The target is acylphosphatase from Roseobacteraceae, and the binder is a minibinder of 94 residues.

Target sequence: MTRPIATEARIRGRVQGVAFRAWTQAQAEKQELRGWVTNNPDGSVSALFVGPKAIVDDMVAQLWGGPGAAVVEDVAAREVDIPAELPEVFMILR

Starting binder sequence: PSEEVKKLLEKLRKLAEELKEEHKKRVEEVRKKIKDPDELFAALKEVFNEYRKKALKEMRKIVEKAGIELNEEDNQAILEVFRELMKKLAKLIN

Predicted structure:
């Protein structure tokens, strides 16, 4: 088994008010990833994905498509340390 | 980065340029055929998603064939090649 990684992503564009967080949660759940997604005050979306590297990379790549009404202009991603406290499931944070 | 990693990145950037040109031709063809704005947007997103999936798959093959050990910095550099390609493709359809 490969060691899990954690990747933090910031998504910019028309990504709030278009069901982006719910869509992200659904995709992450299909891939059995842990983590969270949240709206930022500046209109961007942030997310954390934790799981096998190949699966996390697939998830980050999917963010570029987004749900139908989204217009994604950028996805900036970086590997981070796996958080000490991590939800068992993928969550939307407020 | 090692000389092997530098050669790998060079191959990935060359692939990215080839995919960008292919995608551009497909976008131009779609814009000629579809007049309705909603149908056009959906079709252009479909082309973008096709090339997003293709880019991830082909870049992954190149990385796997190289068979070199990659540290976190190397992985980040590879992700940046992918991100820069995606930004360019997104501009063409938005």
């Amino acid at each position: 088994m490969t060691r899990p990684i954690a990747t933090e992503a910031r998504i910019r564009g028309r990504v709030q008010g278009v069901a982006f967080r719910a869509w992200t949660q659904a995709q992450a759940e299909k891939q059995e990833l842990r983590g969270w997604v949240t709206n930022n005050p500046d209109g961007s979306v942030s997310a954390l994905f934790v799981g096998p590297k190949a699966i996390v990379d697939d998830m980050v790549a999917q963010l570029w498509g987004g749900p139908g009404a989204a217009v994604v202009e950028d996805v900036a991603a970086r590997e981070v340390d796996i958080p000490a406290e991590l939800p068992e499931v993928f969550m939307i944070l407020r | 980065p090692s000389e092997e990693v530098k050669k790998l990145l060079e191959k990935l950037r060359k692939l990215a340029e080839e995919l960008k040109e292919e995608h551009k031709k497909r976008v131009e063809e779609v814009r000629k055929k579809i007049k309705d704005p909603d149908e056009l947007f959906a079709a252009l997103k479909e082309v973008f998603n096709e090339y997003r999936k293709k880019a991830l798959k082909e870049m992954r093959k190149i990385v796997e064939k190289a068979g070199i050990e990659l540290n976190e910095e190397d992985n980040q550099a590879i992700l940046e090649v992918f991100r820069e390609l995606m930004k360019k493709l997104a501009k063409l359809i938005n």

Every structure and every outcome described here is a computed prediction, not a laboratory measurement, so whether any of these designs really binds is unknown.

What happens if R83->K is made in helix 3 of the starting design, swapping one positively charged side chain for another? The modelled interaction gets much weaker, and the starting design remains the best design so far. R83 forms a salt bridge with the target's D74, hydrogen-bonds to the backbone of V75 and lies against V75 and A76. With K83, the model no longer settles on a trustworthy arrangement of the two proteins. Lysine keeps the charge, so charge alone is evidently not enough; arginine's larger head, with more hydrogen-bonding groups, probably matters here.

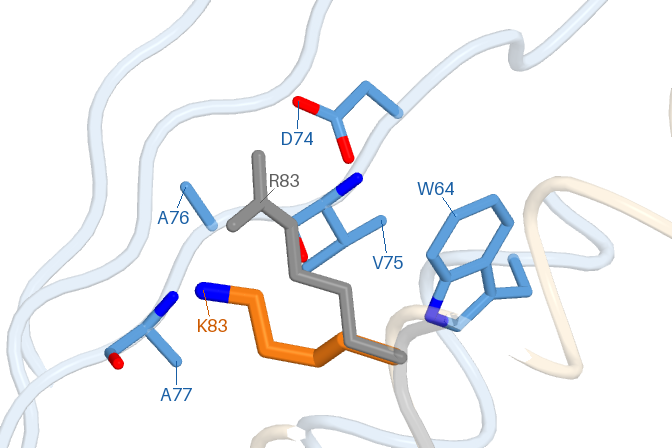
R83->K, with the old side chain in gray, the new one in orange and target residues W64, D74, V75, A76 and A77 in blue. Here and below, any dashes link polar atoms that lie close in one sampled model; only those that persist from model to model count as bonds in the text.

Helix 3 also carries a small alanine near the target's W64 and V72. How does A90->L, which puts a larger greasy side chain there, fare? It is predicted to bind worse, and the edit is dropped. A90 makes only slight contact, whereas L90 sits firmly against W64 and E73. Meanwhile R83 loses its hydrogen bond to the backbone of V75, and K87 loses its contact with D74. A likely reading is that the added bulk costs more in neighboring contacts than it earns itself.

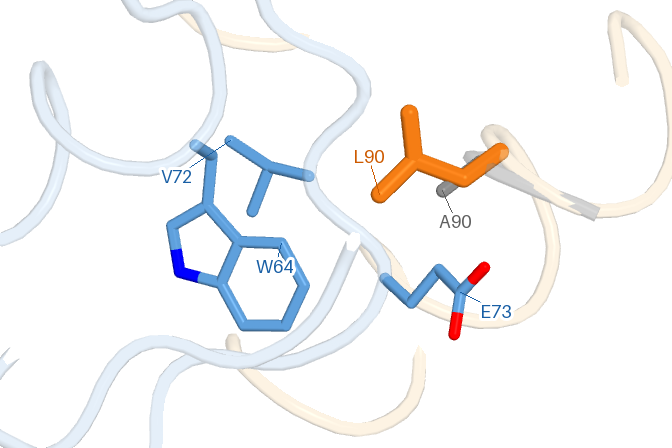
A90->L, shown with target residues W64, V72 and E73.

Consider Q76->E, which exchanges a neutral amide for a negatively charged acid of almost the same size. Does the target accept it? The calculation strongly disfavors this variant, and the best design so far stands. Q76 hydrogen-bonds to the backbone of the target's A77 and rests against R78; E76 keeps no lasting contact with the target, and nearby E72 lets go of E79. Since size hardly changes, the new negative charge is the probable culprit, perhaps because the target's own acidic E79 is near.

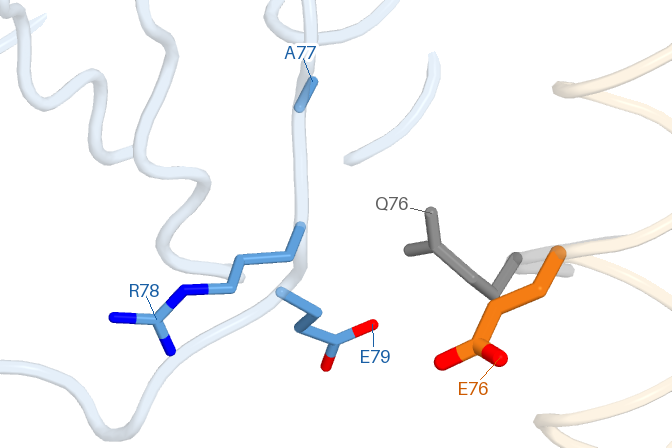
Q76->E, shown with target residues A77, R78 and E79.

Return to position 83 with a different replacement: what does R83->I, which removes the charge altogether, do? The variant is computed to be unfavorable, though by less than the lysine version, and it is not kept. I83 only grazes A61 and W64, and the links to D74 and V75 disappear. The whole pose shifts too: R60 gives up its salt bridge with D58 while R52 picks one up. An uncharged side chain cannot pair with D74, which plausibly explains the loss, but the contacts do not say why lysine does worse still.

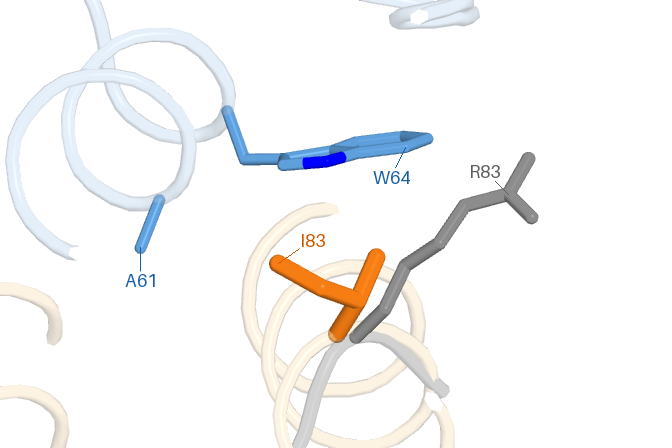
R83->I, with the earlier binder laid onto the new pose and target residues A61 and W64 drawn.

F82 in helix 3 lies against the target's A61. Would a larger aromatic ring, F82->W, suit that spot? It is predicted to bind far worse, leaving the best design so far unchanged. The contact with A61 cannot be followed into the variant, because the model finds no dependable pose. Tryptophan is as aromatic as phenylalanine but bulkier, so lack of room is the natural suspicion.

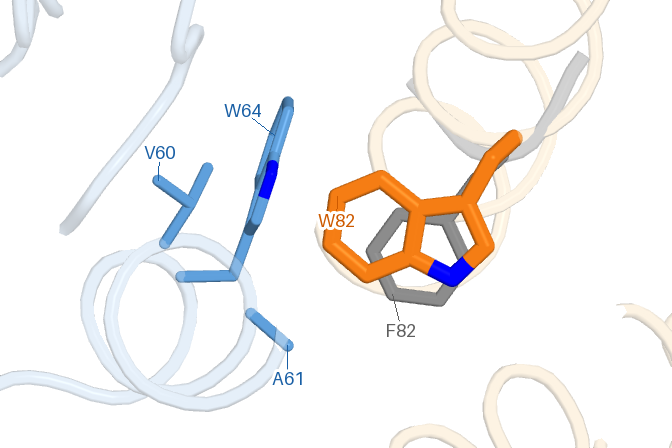
F82->W, shown with target residues V60, A61 and W64.

At the edge of the contact, N49 in helix 2 just reaches the target's G65. What follows from N49->V, polar to greasy? The modelled interaction gets much weaker, and the edit is discarded. No reliable docked arrangement survives. Since N49 had so little contact to lose, the contacts do not explain a fall of this size.

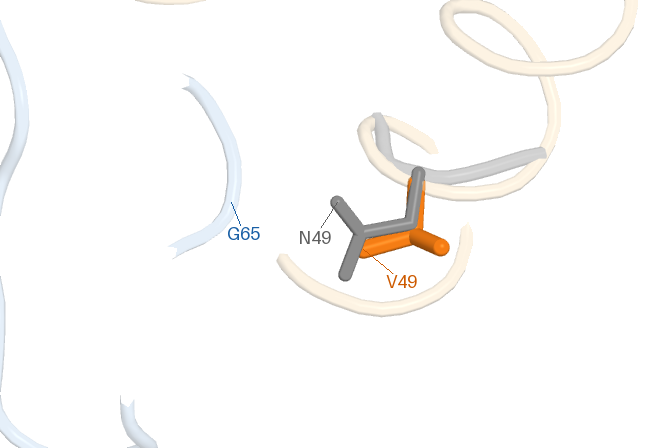
N49->V, with the variant laid onto the earlier design's pose and target residue G65 drawn.

Now take N75, which rests against the target's K53 from helix 3. What is the effect of N75->R, a long, positively charged side chain? This variant is favored by the calculation and becomes the best design so far. R75 stays against K53, whose like charge should be unwelcome, but it also forms salt bridges with D57 and E79. Those two pairings probably outweigh the repulsion. The gain comes even though Q76 loses its hydrogen bond to the backbone of A77 and E72 its contact with E79.

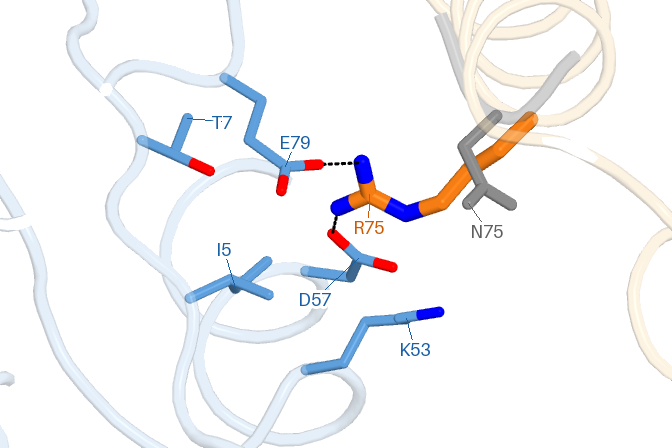
N75->R, shown with target residues I5, T7, K53, D57 and E79.

With R75 in place, what becomes of M86->E, which puts an acid where a greasy side chain meets the target's W64? The calculation turns heavily against it, and the best design so far keeps M86. The variant has no convincing pose. A charged side chain is a poor partner for a large aromatic one, which likely accounts for the result.

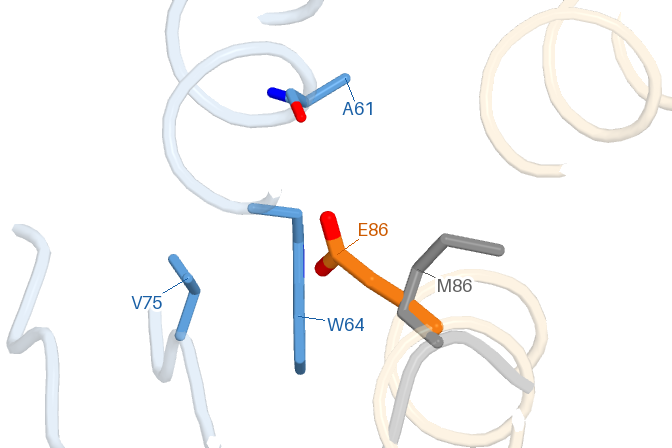
M86->E, with the variant laid onto the earlier design's pose and target residues A61, W64 and V75 drawn.

R52 in helix 2 has light contact with the target's A61, Q62, W64 and G65. Does R52->W, which offers a broad aromatic surface instead, help? It is computed to be highly unfavorable and is not carried forward. Yet W52 presses against all four of those residues, and L56 gains contact with A61; the only listed loss is N94's contact with V71. The contacts therefore do not explain the result, and they show that more contact need not mean a better prediction.

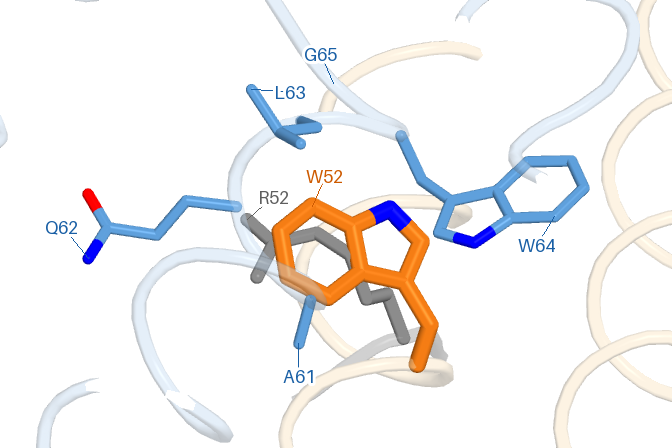
R52->W, shown with target residues A61, Q62, L63, W64 and G65.

Farther along helix 2, F41 lies against the target's V71. Can a flexible, greasy methionine, F41->M, take its place? The variant is predicted to bind worse, so F41 stays. M41 holds no lasting contact with the target. R75 also loses its salt bridge with D57, and R83 its hydrogen bond to the backbone of V75, while Q76 regains its bond to A77. Losing the aromatic ring's broad face may be the root of it, though the changes elsewhere blur the picture.

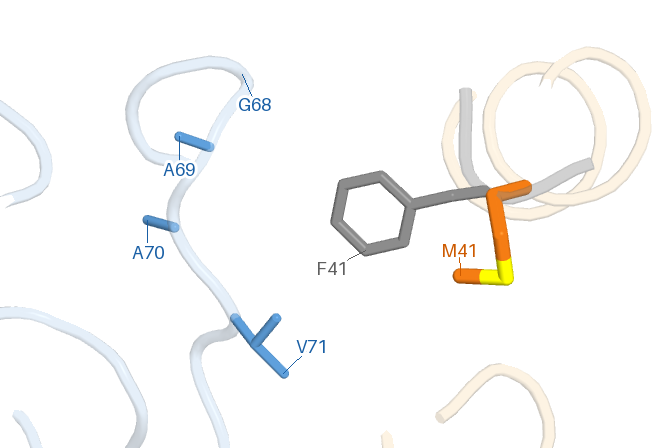
F41->M, shown with target residues G68, A69, A70 and V71.

What if the charge at position 75 is reversed, with R75->E? The modelled interaction gets weaker, and R75 is retained. E75 forms a salt bridge with K53, but the pairings with D57 and E79 are gone. An acid can satisfy K53 but not the two acidic residues, a trade that seems to be a losing one here.

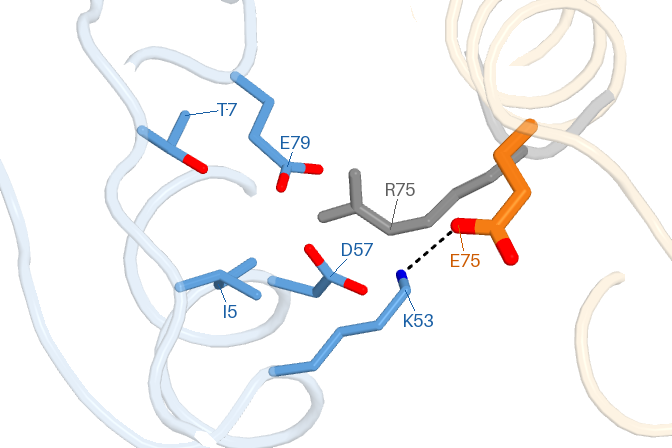
R75->E, shown with target residues I5, T7, K53, D57 and E79.

And the shorter acid at the same place, R75->D? This one comes out about level with the best design so far, which is left as it was. D75 touches K53 without a listed salt bridge and sits near the like-charged E79. In partial compensation, perhaps, E72 returns to E79 and Q76 recovers its contacts with A77 and R78. Charge at position 75 is thus not the whole story, since two acids give different outcomes.

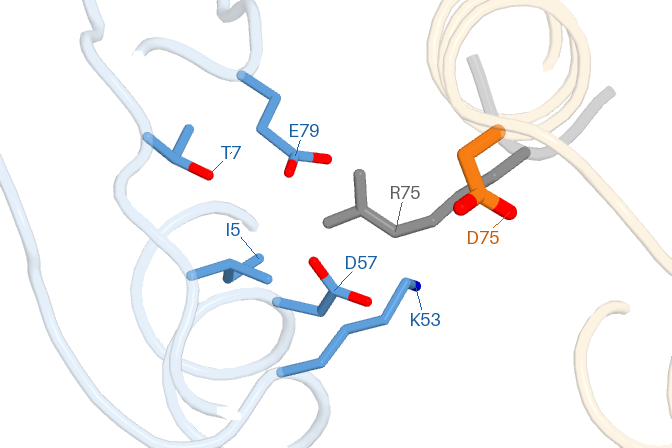
R75->D, shown with target residues I5, T7, K53, D57 and E79.

At the binder's C-terminal end, N94 rests against V71. Does N94->R, adding reach and positive charge, change the prediction? Hardly: the variant is neither favored nor disfavored, and it is not adopted. R94 keeps V71 and adds contact with the acidic E73, but no salt bridge is listed, which may be why the extra charge brings no clear benefit.

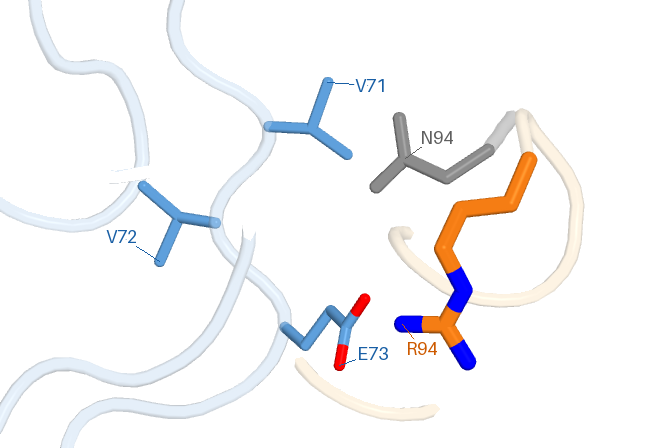
N94->R, shown with target residues V71, V72 and E73.

E72 in helix 3 sits close to the target's E79, two negative charges facing each other. What does the charge reversal E72->R do? It is predicted to bind better and becomes the new best design so far, carrying R72 together with R75. R72 forms salt bridges with both E79 and D81, so a probable repulsion gives way to attraction. Q76 also regains its hydrogen bond to A77's backbone, while R75 loses its salt bridge with D57 and R83 its bond to V75's backbone.

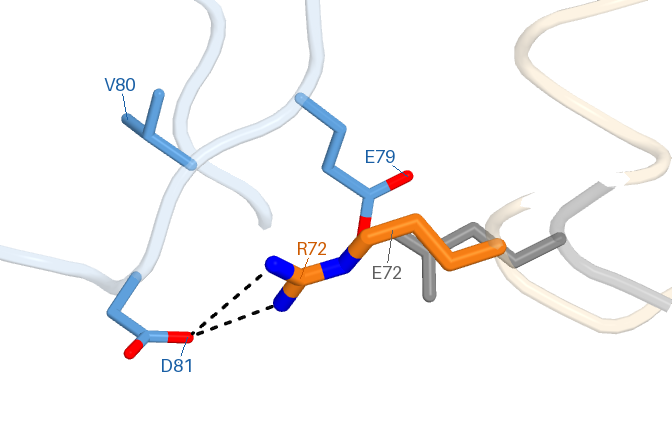
E72->R, shown with target residues E79, V80 and D81.

K87 touches both W64 and D74. Is its charge needed, or will K87->M serve? The calculation rates the two about equally, and K87 is kept. M87 touches the same two residues. No salt bridge to D74 was listed for the lysine, so its charge probably contributes little.

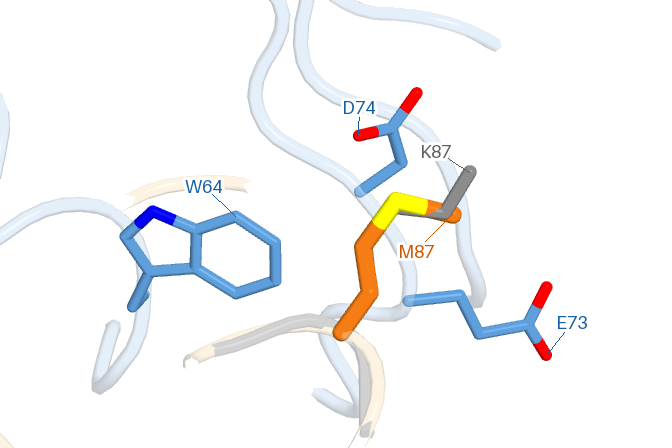
K87->M, shown with target residues W64, E73 and D74.

How much does L56, which lies against D58 from helix 2, depend on its size? Trimming it with L56->V leaves the predicted binding essentially unchanged, and the edit is not taken up. V56 only brushes D58 and A61, and R52 loses its contact with A61. This greasy contact with an acidic residue was probably worth little.

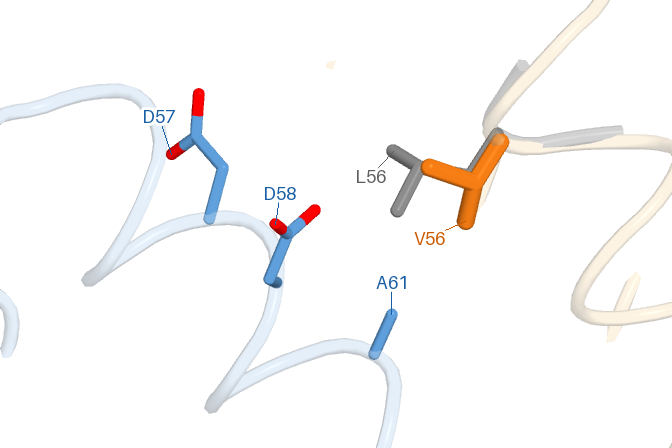
L56->V, shown with target residues D57, D58 and A61.

Position 82 gets another aromatic: what of F82->Y, which adds just a hydroxyl group? It is computed to be on a par with the best design so far, which does not change. Y82 rests against A61 as F82 does. Tyrosine is much closer to phenylalanine in size than tryptophan is, which fits the idea that bulk is what this spot resists.

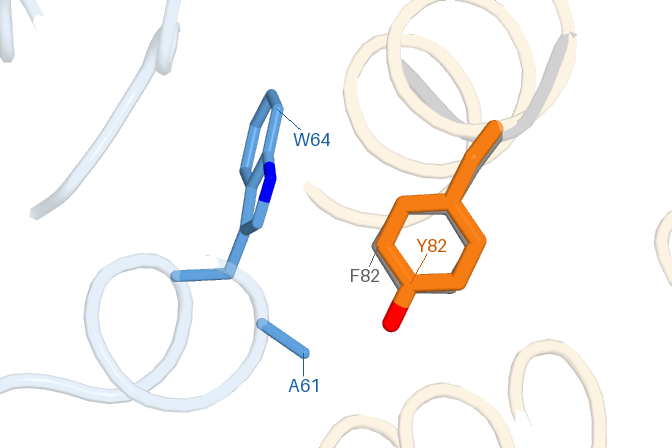
F82->Y, shown with target residues A61 and W64.

F48 in helix 2 lies against W64. What does F48->N, a small polar replacement, cost? Nothing clear: the prediction barely moves, and F48 remains. N48 has no lasting contact with the target, so an aromatic contact vanishes without a visible penalty. The contacts do not show why; perhaps W64 is sufficiently covered by M86 and K87.

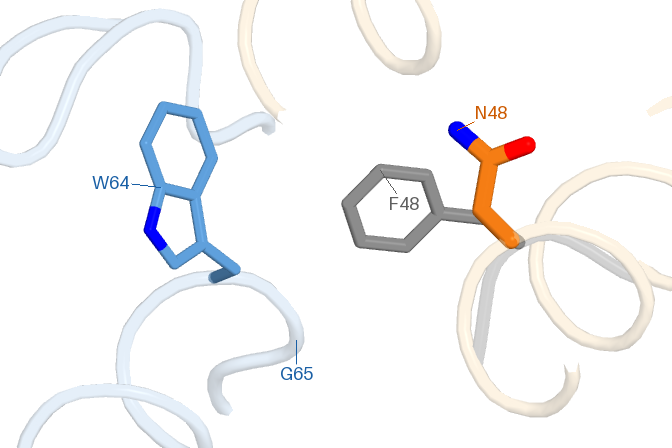
F48->N, shown with target residues W64 and G65.

Finally, R60 pairs with D58 and hydrogen-bonds to the backbone of A54. Can lysine stand in, through R60->K? The modelled interaction holds about steady, and the best design so far keeps its arginine. K60 retains the salt bridge with D58 but loses the bond to A54. The retained charge pairing is probably what matters more.

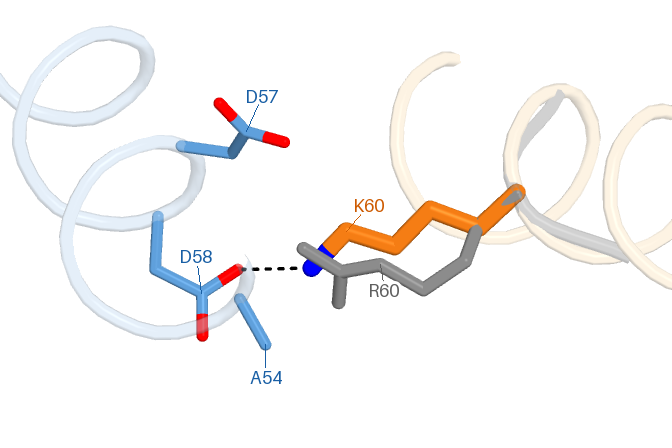
R60->K, shown with target residues A54, D57 and D58.

The overall best is therefore the starting design with N75->R/E72->R, predicted to bind far better than the start.

Final binder sequence: PSEEVKKLLEKLRKLAEELKEEHKKRVEEVRKKIKDPDELFAALKEVFNEYRKKALKEMRKIVEKAGIELNREDRQAILEVFRELMKKLAKLIN

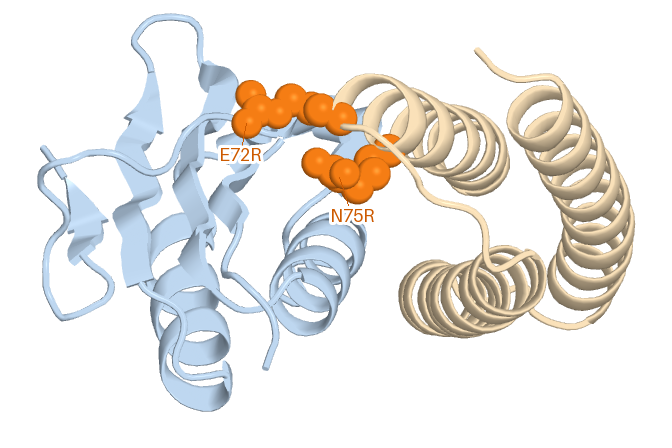
The whole final complex, with the target in pale blue, the binder in pale orange and the side chains that differ from the start as orange spheres.

What does this target want from a binder? The predictions favor positive charge facing its acidic residues. Arginine at 72 meets E79 and D81, and arginine at 83 meets D74, where neither lysine nor isoleucine serves. At 75, arginine is favored over asparagine and glutamate, but aspartate comes out level, so the preference there is less certain. At 60, either arginine or lysine will do.

Between these charges, the predictions favor a neutral glutamine at 76, greasy methionine at 86 against W64, and phenylalanine at 41 against V71. Position 82 takes phenylalanine or tyrosine. Positions 48, 56, 87 and 94 tolerate the single edits tried.

The things to avoid are negative charge at 76 or 86, tryptophan at 52 or 82, leucine at 90 and valine at 49, although the reasons at 49 and 52 remain unclear. K45, which hydrogen-bonds to the backbone of G65, P67, G68 and A70 in the final model, was never varied, so its importance is untested.